Designing a minibinder against a FeoA-like domain

The surface our binder covers has a short helix on one side, rich in leucine and alanine, and on the other a stretch of strands and loops bearing a few charged side chains. It belongs to a ferrous iron transporter FeoA-like domain-containing protein from an unclassified Luteitalea.

Here is the target: MAKHAVSPAPSGVAQPAGSPIPLSSLRDGAIARFKATAELDPASCDLLRALGLTRECQLTLCKAGEPCIVQVRSTRIGLSQAVANGIMVVPESHEG

And here is the starting binder, a helical protein of 86 residues: SLLREVYEALKEYYRNHGGEPGIIEDLLAYAFYFIMNNVPKVGLKEALRVQKLIQKIFEEVMEENPGESDKEVAEKFLERVEEAAQ

Folding the sequences together gives this model.
């Protein structure tokens, strides 16, 4: 180990596995895990939570676009791009 | 009412897309898209009420019609939303 590594861990240098990205940046078929909302109004956050978008839940981007279609558990939800930009997720595989 | 507007939006969506595979899940997705776009107009309380009702109807229709085609289930879903909107 030698070198550690971590003296620089500026988030912009590397996007290690686990760094959140906006849901709107996923490609069709991507699987990710919900982390947080950012810059969304509280009402949108409450509706998303009621649809099952809770901490660490798995989601799939089914179709990009307006609306983009996301699968959460057994439910598909349509989201505007503005809302999808405010949903932060961590891709699980094939980080597109 | 928001629920009536959701029904009308879903009916129009189905008219345009009803022959496509996955129409039942797409109707649900579109309903939620419509509701979220209307929160500023109707307020959070009404949006949540309608969202929960739509989700419940969807789950009931799916549970009651195992093995039916997407089109058949979608038509039953629309019937139930219409009934709730009256």

All the structures and binding outcomes that follow come from computation, and none from measurement. At the outset, the binder's second helix crosses the target's strands and reaches its helix, where the binder's third helix joins in. Each variant is built on, and compared with, the best design so far, which we call the parent sequence.

We begin with A29H+L44I+L48R. Binder Ala29 rests against target Arg76 and Ile77, and its backbone hydrogen-bonds to that of Gly78. Binder Leu44 covers target Ala43, Asp46 and Leu47, while binder Leu48 touches target Leu47. Predicted binding is much weaker, and no reliable complex emerges. Histidine may be too bulky where two backbones meet, but we cannot separate the three substitutions.

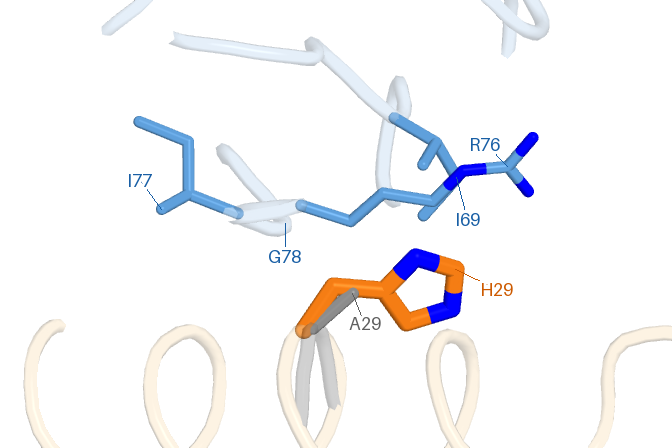
A29H laid onto the parent's pose, with the old side chain gray, the new one orange, and target Ile69, Arg76, Ile77 and Gly78 blue. The close-ups each come from a single predicted structure, whose polar contacts are dashed; the text goes by what most predictions agree on, which may be fewer bonds.

Now take Q55D, in the third helix, where the glutamine only grazes target Leu51 and Thr75. Predicted binding is essentially unchanged. The aspartate still grazes Leu51, so this position probably contributes little. Elsewhere, binder Val39 gains contact with target Ala43, while binder Asp26 loses its salt bridge to target Arg76 and binder Gln51 its packing against target Leu47.

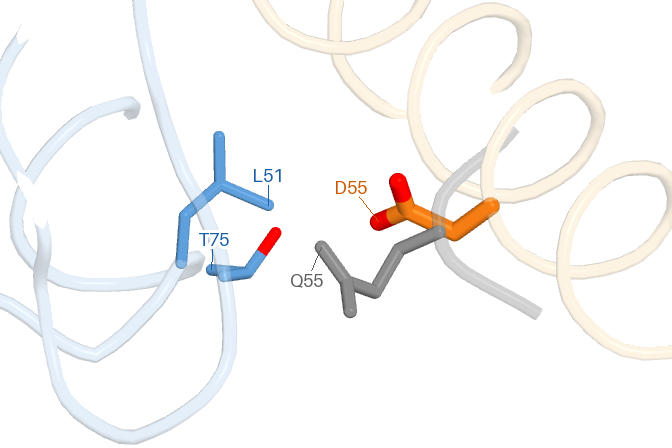
Q55D near target Leu51 and Thr75.

In M36L, we replace a second-helix methionine that lies against target Ser44, Leu47, Leu48 and Val83. Predicted binding is much stronger, and this becomes the parent sequence. The leucine settles among target Leu47, Leu48 and Leu51, while binder Phe32 picks up target Thr75 and binder Val39 picks up Ala43. A branched, less flexible side chain likely fits this greasy cluster more snugly.

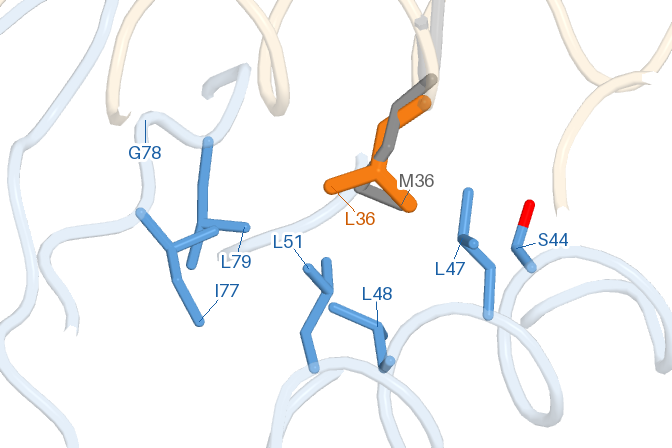
M36L with target Ser44, Leu47, Leu48, Leu51 and Ile77 to Leu79.

E25R reverses the charge of a second-helix glutamate that now just brushes target Arg76. We see no real change in predicted binding. The new arginine brushes target Ser74 instead, perhaps avoiding the like charge.

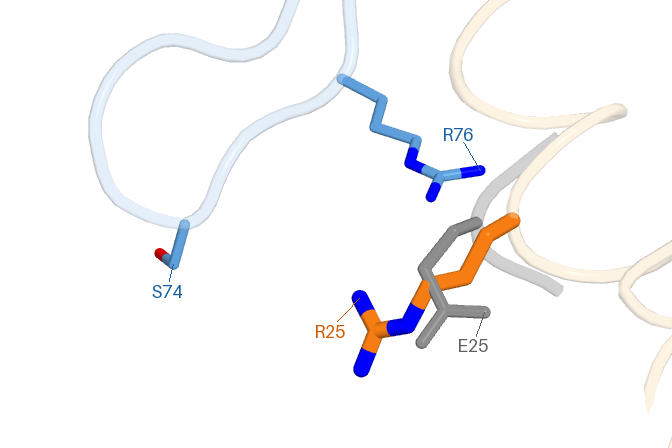
E25R beside target Ser74 and Arg76.

Next comes Y33T. This second-helix tyrosine hydrogen-bonds to target Glu66 and lies across Pro67, Gly78, Leu79 and Ser80. Here predicted binding is weaker. Threonine makes only glancing contact with target Ser80 and Val83, and the binder shifts. Its Glu25 moves onto target Lys63 and Ile69 and its Leu28 onto Gly78, while its Ala29 loses both packing and the backbone hydrogen bond. The ring apparently helps hold the helix in register.

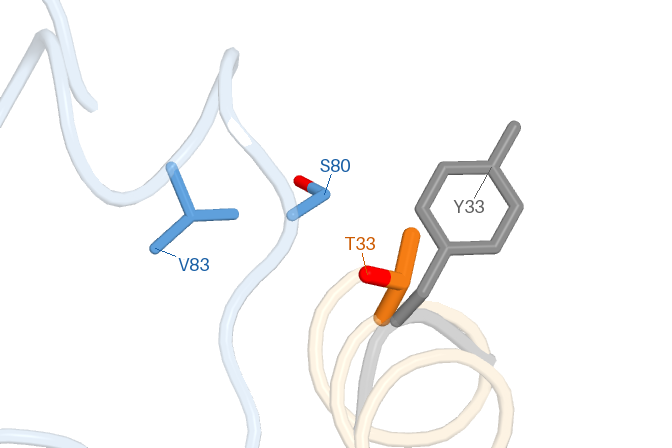
Y33T near target Ser80 and Val83, with the old binder laid onto the new pose.

A29N+Y33P+L44M changes the binder's alanine against the strand, that same tyrosine, and its leucine over target Ala43, Asp46 and Leu47. The variant has far weaker predicted binding and no trustworthy placement. Proline removes the ring and tends to break helices, and asparagine could crowd the strand, but neither is tested alone.

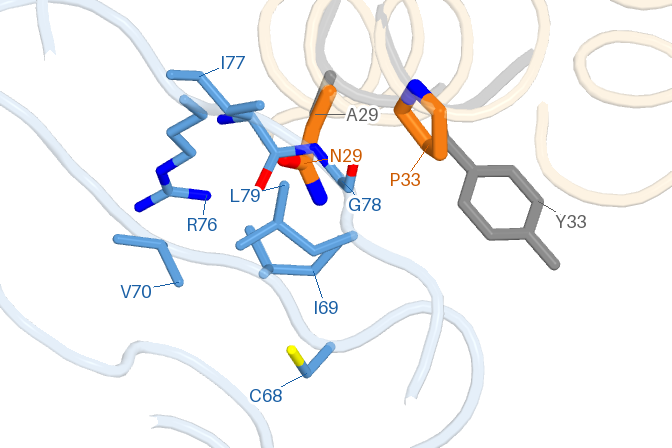
A29N and Y33P laid onto the parent's pose, by target Cys68 to Val70 and Arg76 to Leu79.

With F32L we turn to a second-helix ring that touches target Leu51, Thr75 and Ile77. Predicted binding holds steady. Leucine gives up Thr75 but keeps Leu51 and Ile77, suggesting that the hydrophobic contacts matter more than the ring.

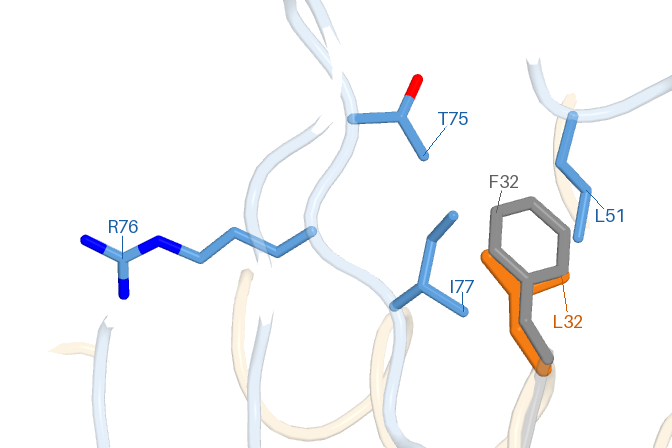
F32L with target Leu51, Thr75, Arg76 and Ile77.

A29R alters only the alanine that sits against target Arg76, Ile77 and Gly78. Predicted binding becomes much weaker, and again the binder has no dependable position. This time one substitution is responsible. Every larger residue we have placed here accompanies the same loss, so I infer that the close approach of the backbones leaves little room. A positive charge beside Arg76 may add to the trouble.

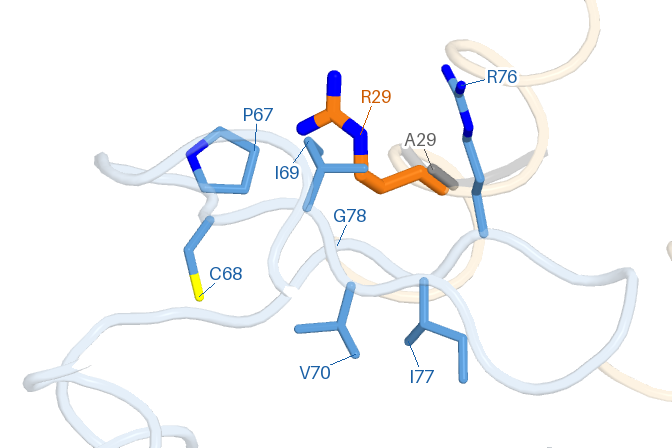
A29R laid onto the parent's pose, by target Pro67 to Val70 and Arg76 to Gly78.

What about L44I by itself, at the third-helix leucine covering target Ala43, Asp46 and Leu47? Predicted binding stays about the same. Isoleucine keeps those partners, so this swap is unlikely to explain our first variant's result.

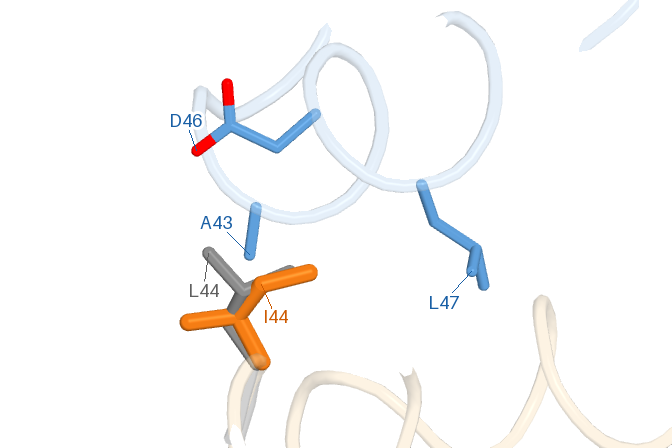
L44I against target Ala43, Asp46 and Leu47.

Q51S shortens a third-helix glutamine that leans on target Leu47 and Leu51. Predicted binding is stronger, and we carry the serine forward. It hardly reaches either leucine, and binder Leu36 also loses its contact with target Leu51. The contacts do not explain the gain, though withdrawing a polar amide from a greasy patch might help.

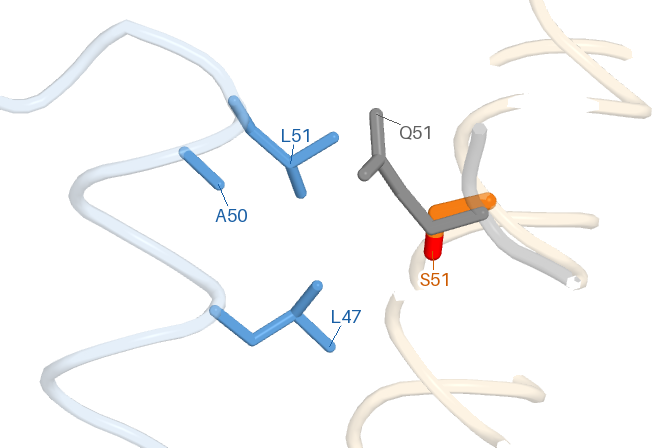
Q51S near target Leu47, Ala50 and Leu51.

F32Y adds a hydroxyl to the ring lying on target Leu51, Thr75 and Ile77. It makes little difference to predicted binding. Tyrosine keeps the same neighbors, and the hydroxyl seems to add nothing useful.

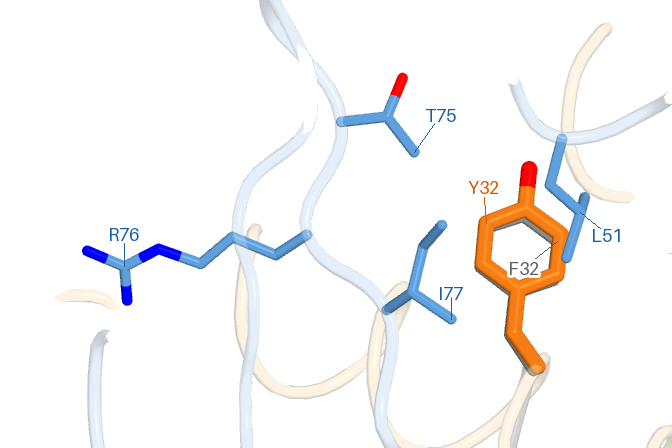
F32Y with target Leu51, Thr75, Arg76 and Ile77.

Consider N37Q+L44H+Q55W. In the binder, Asn37 skims target Ser80, Leu44 covers target Ala43, Asp46 and Leu47, and Gln55 skims target Thr75. Much weaker binding is predicted. The new glutamine hydrogen-bonds to Ser80 and the tryptophan packs against Thr75, but the histidine retains only Ala43, and binder Phe32 loses target Thr75 and Ile77. Lost hydrophobic packing plausibly outweighs the new contacts, though we cannot single out a substitution.

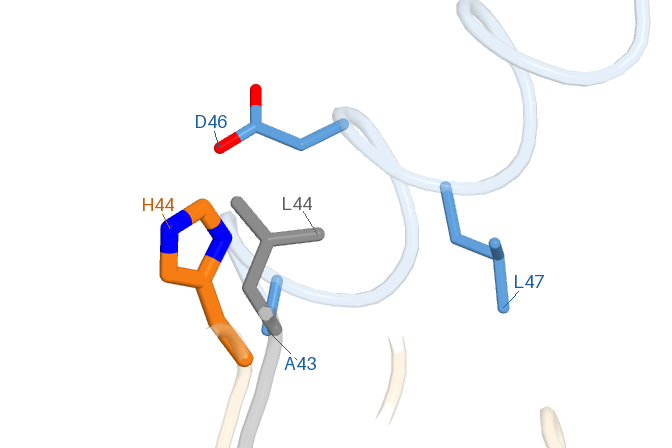
L44H beside target Ala43, Asp46 and Leu47.

Then we have G22D+V39L+E82L. Binder Gly22, in a loop, and Glu82, in the fourth helix, make no lasting contact with the target, while Val39, in the second helix, touches target Ala43. The result is stronger predicted binding, and all three substitutions enter the parent sequence. The binder's new Asp22 forms a salt bridge with target Arg76, its Leu39 spreads over target Ala43, Ser44 and Leu47, and its Leu82 stays clear. Binder Glu25 now packs against Arg76, and binder Asp26 pairs with both Arg76 and target Lys63. Better charge pairing, fuller packing or both could be responsible.

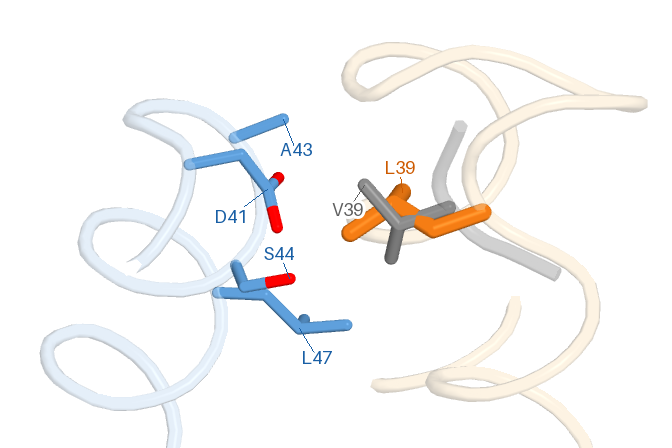
V39L with target Asp41, Ala43, Ser44 and Leu47.

E25Q neutralizes the binder glutamate now resting on target Arg76. Predicted binding is comparable to the parent's. Glutamine rests there too, so the charge appears dispensable.

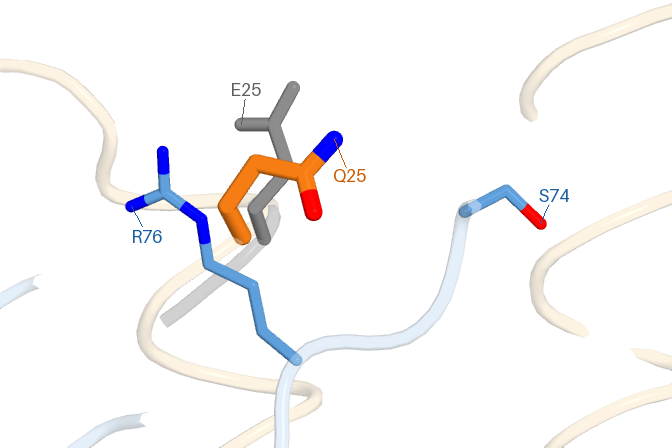
E25Q beside target Ser74 and Arg76.

L48K puts a charge in place of the third-helix leucine touching target Leu47. Predicted binding is neither stronger nor weaker to any real degree. Lysine lies against target Ala50 instead, and at this edge its charged tip can probably reach water.

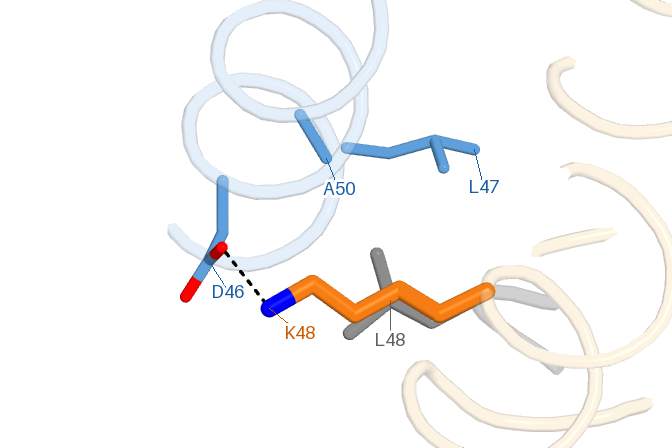
L48K near target Asp46, Leu47 and Ala50.

In N37L, the residue replaced is the second-helix asparagine that skims target Ser80. The variant matches its parent in predicted binding. Leucine also only skims Ser80, presumably burying too little surface to matter.

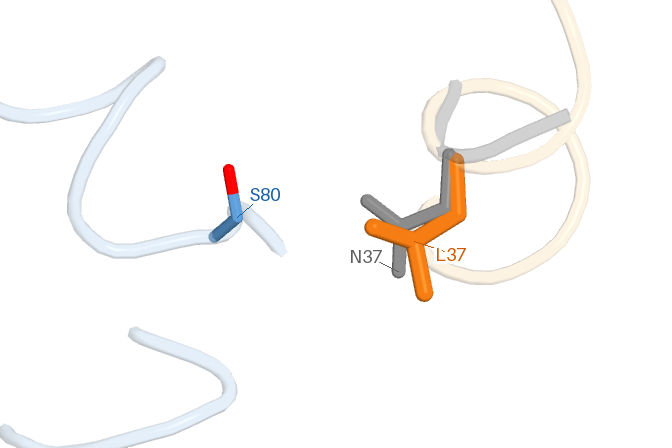
N37L near target Ser80.

E25D shortens the binder glutamate lying against target Arg76. Predicted binding stays level. Aspartate keeps that contact, while binder Asp22 loses its salt bridge to Arg76, which suggests that this particular bridge is not essential.

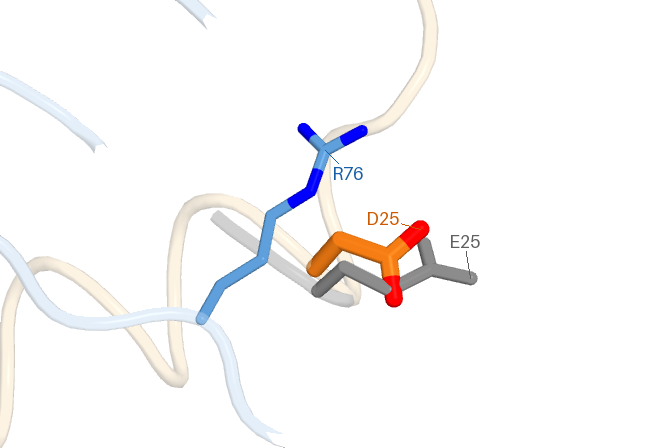
E25D beside target Arg76.

E25D+Y33L+I35V combines that substitution with changes at binder Tyr33, which bonds to target Glu66 and covers Pro67 and Gly78 to Ser80, and at binder Ile35, which grazes target Leu47. Predicted binding is weaker by a wide margin. The aspartate behaves as before, again costing the Asp22 bridge, and the valine still grazes Leu47. The leucine keeps most of the tyrosine's neighbors but loses Glu66 entirely. Since E25D alone changes little, I suspect the missing tyrosine, although I35V or the combination may contribute.

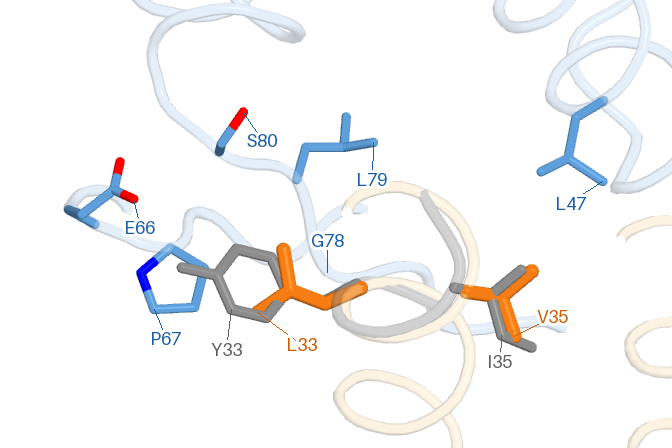
Y33L and I35V with target Leu47, Glu66, Pro67 and Gly78 to Ser80.

N37V returns to the binder asparagine at the fringe of target Ser80. Predicted binding barely moves. Valine makes no persistent target contact, consistent with a position that adds little.

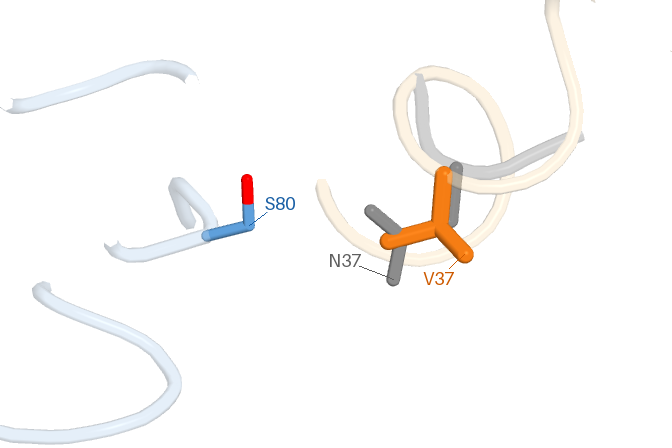
N37V near target Ser80.

The best design overall therefore carries G22D+M36L+V39L+Q51S+E82L. Its modelled interface is confident, and its predicted binding is much stronger than at the start.

Its sequence is: SLLREVYEALKEYYRNHGGEPDIIEDLLAYAFYFILNNLPKVGLKEALRVSKLIQKIFEEVMEENPGESDKEVAEKFLERVLEAAQ

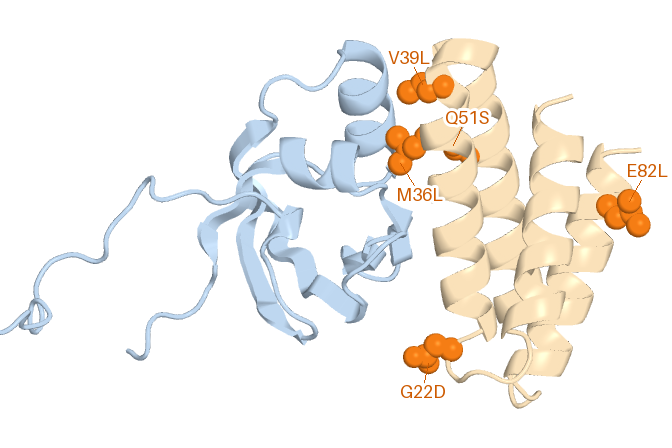
The final complex, with the target pale blue, the binder pale orange, and side chains that differ from the start as orange spheres.

So what does this target want? Along its strand, the predictions favor a small residue, alanine, at binder position 29, letting the backbone bond to target Gly78, and tyrosine at 33, covering target Pro67 to one side and Gly78 to Ser80 to the other while bonding to Glu66. Over the target's leucine patch they favor leucine at binder position 36, the largest single gain, supported by phenylalanine, tyrosine or leucine at 32, leucine or isoleucine at 44, and serine rather than glutamine at 51. Leucine at 39 and aspartate at 22 belong to the best design, though their separate contributions are unknown, and binder Asp26 complements target Lys63 and Arg76.

Binder positions 25, 37, 48 and 55 tolerate the single substitutions tried there. The predictions argue against enlarging position 29 or giving up the tyrosine at 33 and, less certainly, against a polar ring at 44.